Interviewer: The target is a bacterial homing endonuclease LAGLIDADG domain-containing protein.

Target sequence: MFGKSVANYRKVNALSDIDAAYIAGLIDGEGTVSLLRKHKQDNRQVVVSISNTDRPLINYLLEAIGAGKATGKRTYSERHTPSFTYAITNRHALDLLRQVAPHLRTYKARRTELLLADYIRLTPRNGRYSLAGALERAAFIEAFFAIEP

Starting binder sequence: GEEEEERLERLLARVIRLYADRLKDGRGESDFEDFARQLLRAAREEEGPEEIRRFVRAAREEIEELEGEVPAPARRLLRKFLRIFERAARRAQ

Structure prediction before any mutation:
């Protein structure tokens, strides 16, 4: 028997079907599924985010998913309602997406399928790409951004 | 082998065209620059001078075909990439 390496992405909870479908609806309606840089010099990473002015909704996402972060956006105008953003990145985002994918109904479903199929294979941990890998990753990034509403 | 090299050359041409399509809209410049840097590094590590010259030729042919299809800023970026890759090919011997 059998040492088994377990990646630290177990921080994402196992979602019930009801929670997975509800979160998929939020992603479809108000969220984003994208490849973003943290800084201009960084490689793109998977980001799933949901923004809303209703703080209890964001708190629900933190509790149900068990991973990710929430930030608030302050405004200098009293006319602007503060908004909150839930975000989850990289392999934790893939762990969430794997569970919600069956329930997604917009172009974000197609983005999700592409990410689940290819992201890990084309994003080596050491950041070192073979020639074929560099070409395949470039095609993958372009295919991802071609998927639009 | 020769079949694999031809496949990679065709993939390179396709990737250049995919970037050109986004560059027409003023998007993807940083992605293209990252791609060019990664491709050059990998080619230096894996390919001999003749293979690198073949890649440069494939890139040149695609970029020359595209020059009439893209606006000037995109054309300048594609030419910049080609010049960098050509310079590296001369150094690789």
């Amino acid at each position: 028997m059998f040492g088994k390496s377990v990646a630290n992405y177990r921080k994402v909870n196992a979602l019930s079907d009801i929670d997975a479908a509800y979160i998929a609806g939020l992603i479809d309606g108000e969220g984003t599924v994208s490849l973003l840089r943290k800084h201009k010099q960084d490689n793109r990473q998977v980001v799933v985010s949901i923004s809303n002015t209703d703080r209890p909704l964001i708190n629900y996402l933190l509790e149900a998913i068990g991973a990710g972060k929430a930030t608030g956006k302050r405004t200098y105008s009293e006319r602007h309602t503060p908004s909150f953003t839930y975000a989850i990145t990289n392999r934790h985002a893939l762990d969430l997406l794997r569970q919600v994918a069956p329930h997604l109904r917009t172009y974000k479903a197609r983005r999700t399928e592409l990410l689940l199929a290819d992201y890990i294979r084309l994003t080596p941990r050491n950041g070192r790409y073979s020639l074929a890998g560099a070409l395949e990753r470039a095609a993958f990034i372009e295919a991802f951004f071609a998927i639009e509403p | 082998g020769e079949e694999e090299e031809e496949r990679l050359e065709r993939l390179l041409a396709r990737v250049i065209r995919l970037y050109a399509d986004r560059l027409k809209d003023g998007r993807g410049e940083s992605d293209f620059e990252d791609f060019a840097r990664q491709l050059l590094r990998a080619a230096r590590e894996e390919e001999g001078p003749e293979e690198i010259r073949r890649f440069v030729r494939a890139a040149r042919e695609e970029i020359e075909e595209l020059e009439g299809e893209v606006p000037a800023p995109a054309r300048r970026l594609l030419r910049k990439f080609l010049r960098i890759f050509e310079r590296a090919a001369r150094r690789a011997q």

Designer: All structures and outcomes here are predictions, with no experimental measurements behind them.

Interviewer: The first trial is R22M+E46D. Binder Arg22 forms a salt bridge with target Glu142 and touches Phe145, while binder Glu46 meets target Ser130 and hydrogen-bonds to the Leu131 backbone. Is the variant affinity-enhancing, affinity-reducing or neutral?

Designer: Strongly affinity-reducing, by prediction. No reliable bound arrangement emerges. Losing the salt bridge may matter, but the mutations can't be separated. The starting design remains our template.

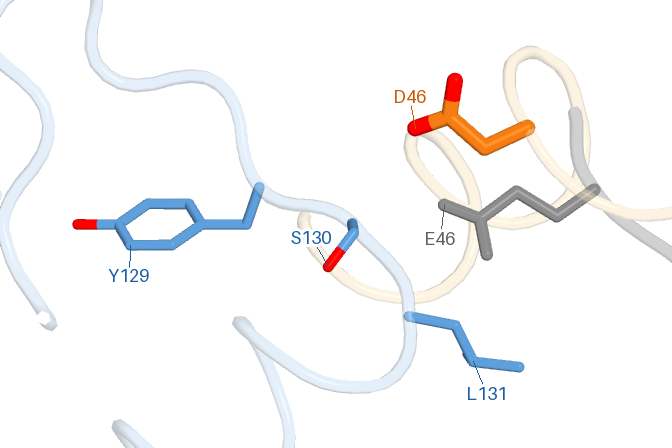
E46D beside target Tyr129, Ser130 and Leu131, with the old side chain gray, the new one orange and target residues blue. Each close-up shows one of several predicted models, with close polar atoms joined by dashes; the description keeps to bonds found in a majority of the models.

Interviewer: Binder Leu11 touches target Leu135 and Glu136, binder Gln38 meets target Tyr129, and binder Leu39 rests on target Leu131 and Leu135. Would L11M+Q38D+L39F hurt the grip?

Designer: No, it is predicted to improve it, and this becomes the template. The new residues keep those partners except target Glu136, and binder Phe35 gains target Ala134. The larger ring may fill the space beside the target leucines better, though no mutation earns the credit alone.

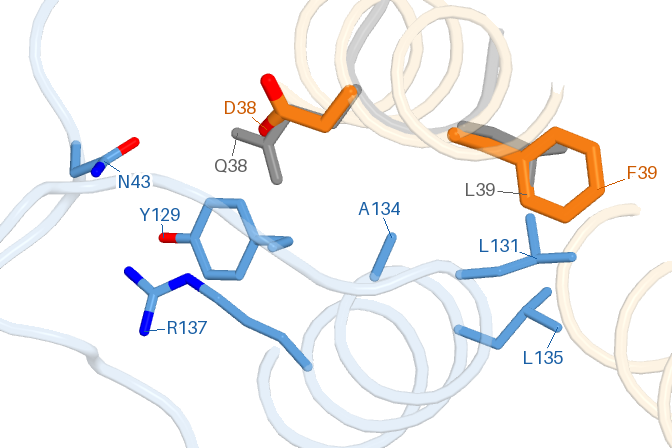
L39F and Q38D near target Tyr129, Leu131, Ala134 and Leu135.

Interviewer: Binder Leu12 lies against target Leu135, and the binder's loop residue Arg27 pairs with target Glu148. Would L12K+R27E make binding worse or better?

Designer: Far worse, as modelled. Binder Lys12 still reaches target Leu135, but the loop's salt bridge disappears. A charge against a hydrophobic side chain is probably costly, and the new glutamate may repel target Glu148.

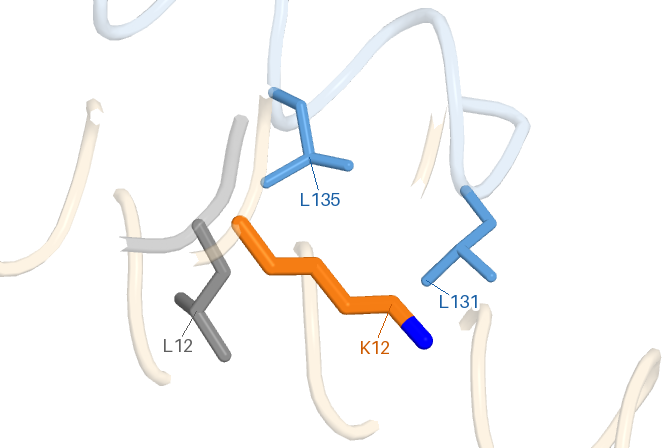
L12K beside target Leu131 and Leu135.

Interviewer: Binder Met11 touches target Leu135, binder Phe39 covers target Leu131 and Leu135, and binder Asp31 bridges target Arg37 and Arg44. Will M11E+D31A+F39A engage the target more strongly?

Designer: No, less strongly, the prediction says. All three replacements only graze the target. Binder Ser30 and Asp34 pick up target Arg44, apparently too little to repay the lost packing and salt bridges.

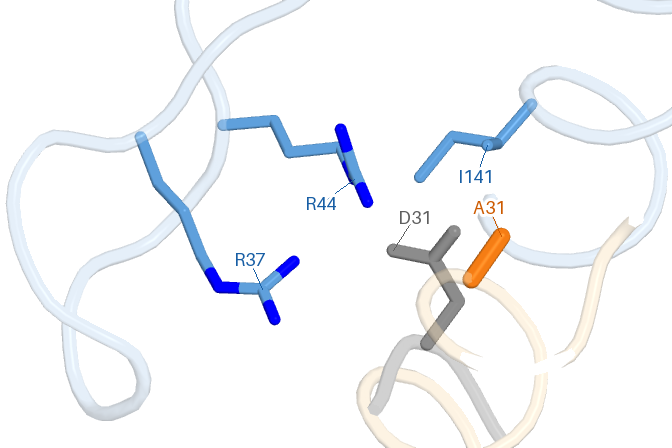
D31A with target Arg37, Arg44 and Ile141.

Interviewer: Binder Arg14 grazes target Ala139, binder Leu18 meets target Ala139 and Glu142, and binder Phe39 sits on the two target leucines. Good or bad for binding: R14Q+L18F+F39Y?

Designer: Very bad, by prediction. Binder Gln14 has no lasting contact, Phe18 keeps only target Glu142, and binder Tyr19 and Arg22 both lose that glutamate. Binder Tyr39 holds the leucines and adds target Ala134, but its hydroxyl may be poorly suited to such nonpolar surroundings.

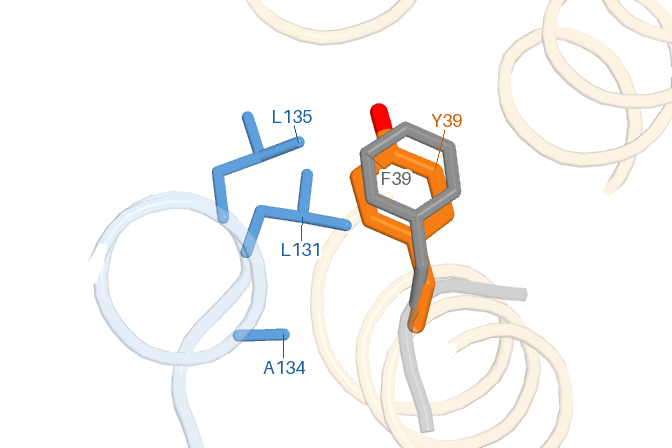
F39Y among target Leu131, Ala134 and Leu135.

Interviewer: Binder Tyr19 contacts target Ala138 and Glu142, binder Asp31 pairs with target Arg37 and Arg44, and Phe55, on the binder's third helix, touches target Leu131. How would you classify Y19L+D31A+F55Y?

Designer: As affinity-reducing in the prediction. Binder Tyr55 keeps its partner, but Leu19 and Ala31 make no stable contact. Leucine probably lacks the ring's reach, and alanine offers the arginines no opposite charge.

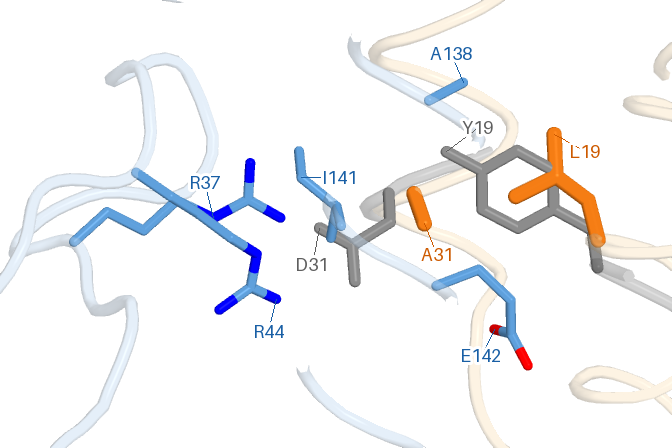
D31A and Y19L near target Arg37, Arg44, Ala138 and Glu142.

Interviewer: Binder Leu8 nestles against target Ala132 and Leu135, and binder Glu45 pairs with target Arg128. Would L8W+E45G hurt the grip?

Designer: Yes, predicted binding weakens sharply. Binder Trp8 keeps only target Leu135, binder Phe39 loses that leucine, and the salt bridge goes. Tryptophan may crowd the patch, while glycine may loosen the binder's second helix.

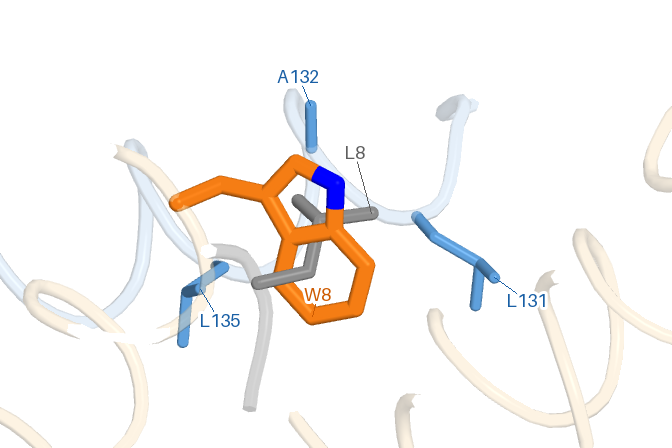
L8W beside target Leu131, Ala132 and Leu135.

Interviewer: Binder Tyr19 leans on target Ala138 and Glu142, and binder Glu46 contacts target Ser130 and Leu131, including a backbone hydrogen bond. Would Y19F+E46R make binding worse or better?

Designer: Better, as computed, so both mutations join the template. Binder Phe19 keeps the same partners, Arg46 merely brushes target Ser130, and binder Phe39 gains target Ala134. The hydroxyl and that hydrogen bond both look dispensable, but the contacts don't reveal which mutation helps.

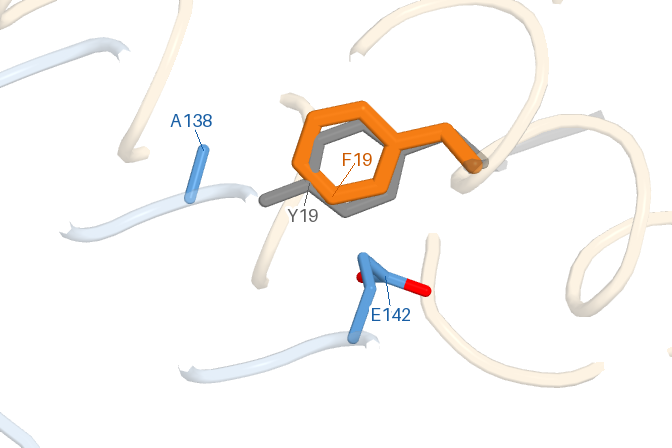
Y19F with target Ala138 and Glu142.

Interviewer: Binder Leu12 touches target Leu135, binder Ser30 hydrogen-bonds to target Arg37, and binder Ala43 skims target Leu131. Will L12G+S30R+A43L engage the target more strongly?

Designer: No, far less strongly by prediction, with no dependable placement on the target. Glycine may cost packing and helix stability, and the new arginine could be repelled by target Arg37 and Arg44.

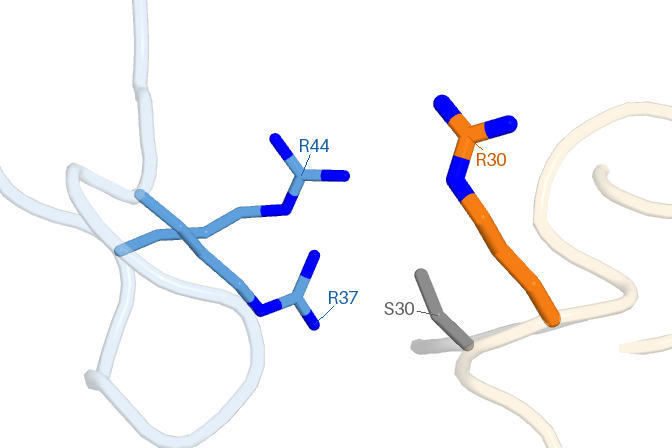
S30R, laid onto the earlier design's pose, near target Arg37 and Arg44.

Interviewer: Binder Leu8, Met11 and Phe35 all meet target Leu135. The leucine also touches target Leu131 and Ala132, and the phenylalanine target Ala134 and Ala138. Good or bad: L8M+M11F+F35V?

Designer: Very bad for predicted binding. The complex is too uncertain to read contacts from. Valine may leave a hollow where the ring was, and it favors helices less, but the other mutations could contribute.

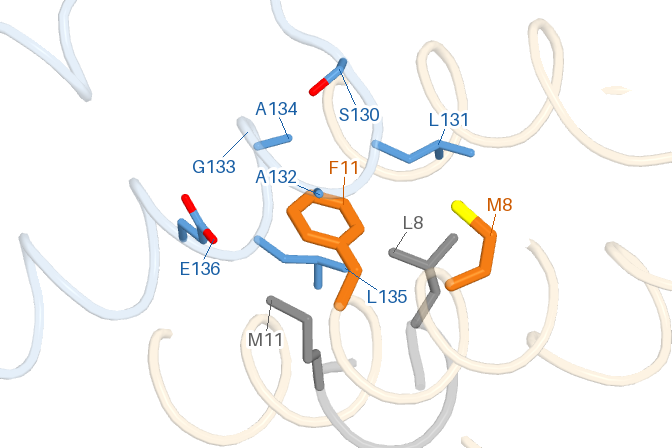
L8M and M11F, laid onto the earlier design's pose, along target Ser130 through Glu136.

Interviewer: Binder Leu12 rests on target Leu135, and binder Arg46 just reaches target Ser130. Is L12F+R46I affinity-enhancing, affinity-reducing or neutral?

Designer: Affinity-reducing, as modelled. Binder Phe12 keeps target Leu135, binder Ile46 grazes target Leu131, and binder Leu8 loses that same residue. The bulkier ring might disturb neighboring packing, though the evidence is thin.

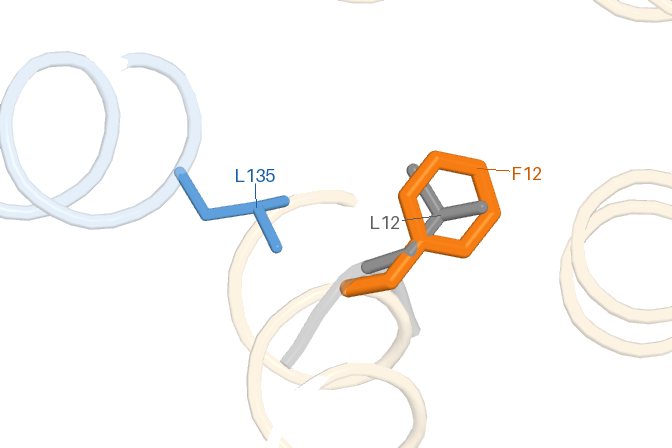
L12F beside target Leu135.

Interviewer: Binder Arg27 pairs with target Glu148, and binder Phe35 spans target Ala134, Leu135 and Ala138. Would R27N+F35M hurt the grip?

Designer: No, binding is expected to hold about steady, and the template stays. Binder Asn27 gives up the salt bridge, while Met35 retains target Leu135 and Ala138. The bridge therefore seems optional, which casts more suspicion on L12K in the earlier pair.

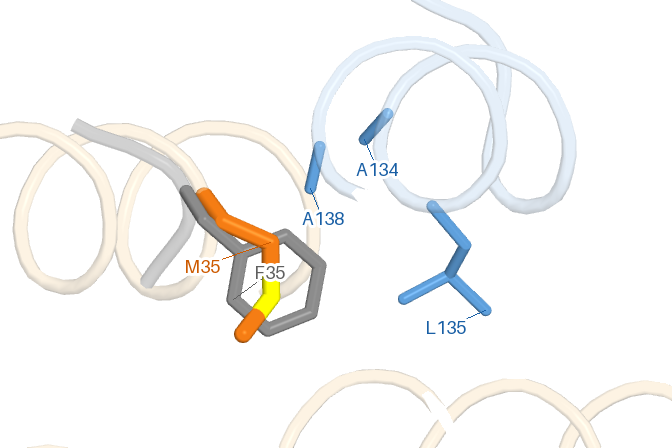
F35M against target Ala134, Leu135 and Ala138.

Interviewer: Binder Arg10 has no persistent target contact, and binder Asp38 touches target Tyr129. Would R10E+D38E make binding worse or better?

Designer: Worse, the prediction says. Binder Glu10 remains out of contact and Glu38 still touches target Tyr129, so the contacts don't explain it.

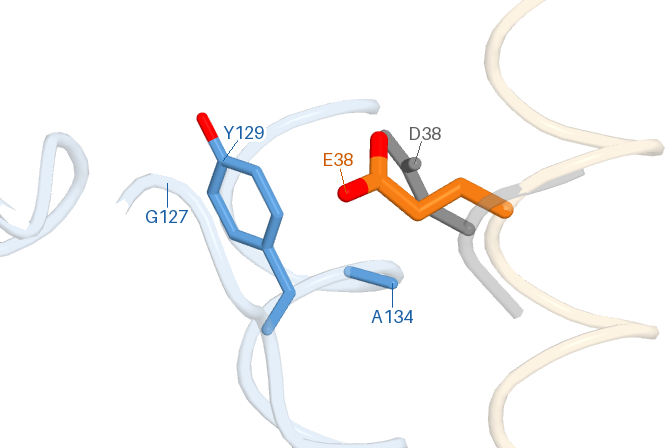
D38E near target Gly127, Tyr129 and Ala134.

Interviewer: Binder Arg22 holds target Glu142 and Phe145, binder Ser30 bonds to target Arg37, and binder Asp31 bridges target Arg37 and Arg44. Will R22V+S30Q+D31Y engage the target more strongly?

Designer: No, much less strongly as computed, and no trustworthy complex emerges. Removing two charged partners together probably dismantles this polar part of the interface.

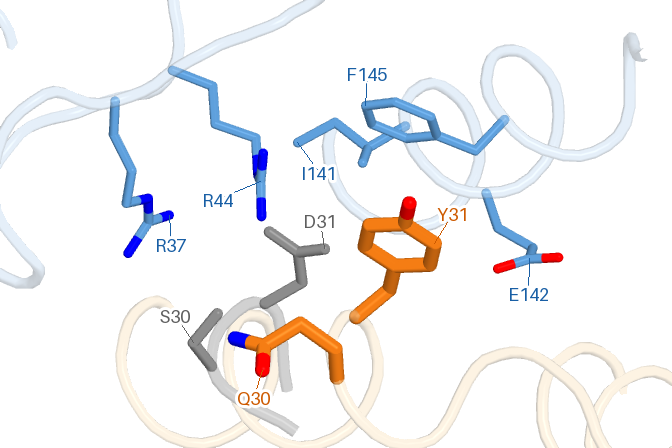
D31Y and S30Q near target Arg37, Arg44, Glu142 and Phe145.

Interviewer: Binder Phe19 covers target Ala138 and Glu142, and binder Phe39 covers target Leu131, Ala134 and Leu135. Good or bad: F19L+F39N?

Designer: Very bad for modelled binding, leaving the binder's position unresolved. Both rings are gone, and small, polar asparagine is probably a poor match for the target leucines.

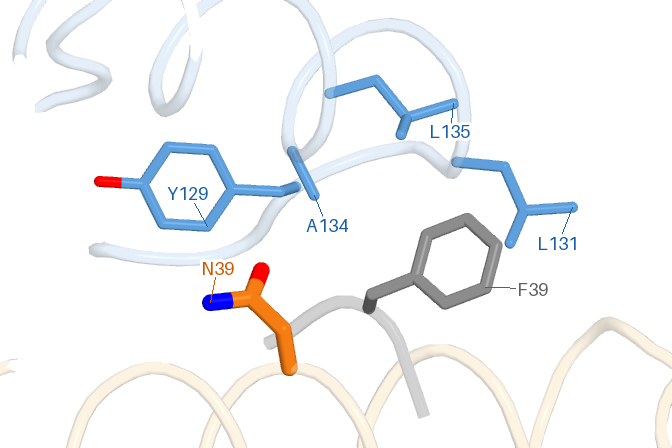
F39N, laid onto the earlier design's pose, with target Tyr129, Leu131, Ala134 and Leu135.

Interviewer: Binder Leu8 contacts target Leu131, Ala132 and Leu135, and binder Val15 contacts target Leu135 and Ala138. How would you classify L8F+V15I?

Designer: About neutral for predicted affinity, so the template is unchanged. Binder Phe8 keeps the same partners, and Ile15 shifts to target Ala138 and Ala139, while some neighboring contacts drop away. The extra bulk seems to fit without adding anything.

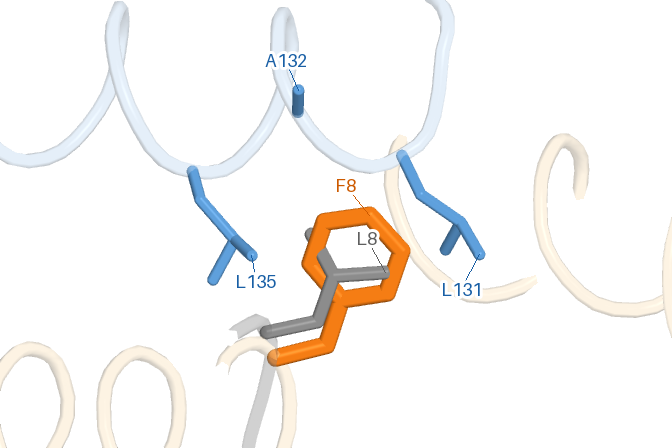
L8F beside target Leu131, Ala132 and Leu135.

Interviewer: Binder Val15 meets target Leu135 and Ala138, binder Phe39 meets target Leu131, Ala134 and Leu135, and binder Arg41 sits near the like-charged target Arg128. Would V15I+F39M+R41Y hurt the grip?

Designer: Yes, it is predicted to weaken binding. Binder Ile15 shifts as before, Met39 keeps the ring's partners, and Tyr41 lies against target Arg128. Since V15I appears in a neutral variant, suspicion leans toward the other two. Flexible methionine may fill the space less well than a ring.

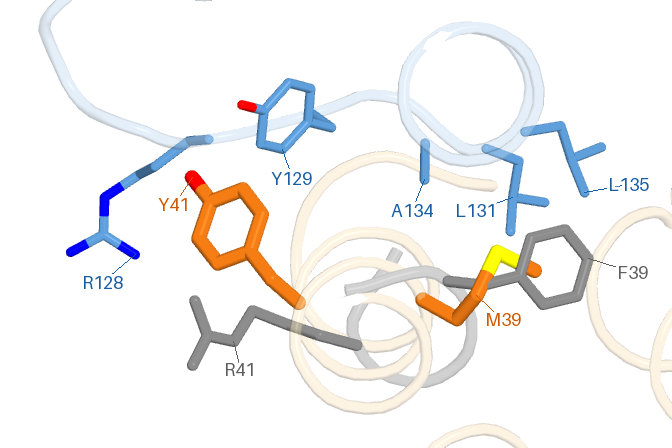
F39M and R41Y near target Arg128, Leu131, Ala134 and Leu135.

Interviewer: Which design comes out best overall?

Designer: The template carrying L11M+Y19F+Q38D+L39F+E46R. It is predicted to bind better than the start, with a confidently modelled interface.

Final sequence: GEEEEERLERMLARVIRLFADRLKDGRGESDFEDFARDFLRAAREREGPEEIRRFVRAAREEIEELEGEVPAPARRLLRKFLRIFERAARRAQ

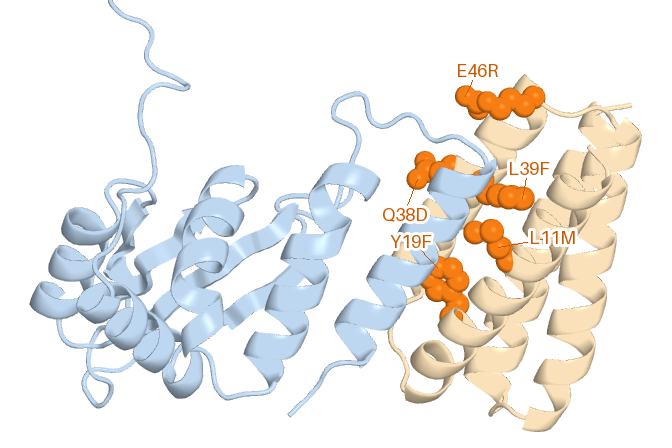
The whole final complex, with the target pale blue, the binder pale orange and side chains that differ from the start as orange spheres.

Interviewer: What does this target want from a binder?

Designer: The predictions favor hydrophobic cover over the target helix bearing Leu131, Ala134, Leu135 and Ala138. The binder supplies it through Leu8, Met11, Leu12, Val15 and Phe19 on its first helix, Phe35 and Phe39 on its second, and Phe55 on its third. Phenylalanine fares best at binder positions 19 and 39, while Phe8, Ile15 and Met35 appear tolerated.

They also favor complementary charges beside that patch: binder Arg22 against target Glu142, and binder Asp31 against target Arg37 and Arg44, supported by binder Ser30 and Asp34. The bridge to target Glu148 seems expendable.

Because mutations always come in groups here, each preference is an inference. On that basis, avoid charged, polar or tiny side chains against the target leucines, glycine in the contacting helices, leucine at binder position 19, and loss of the charges at binder positions 22 and 31.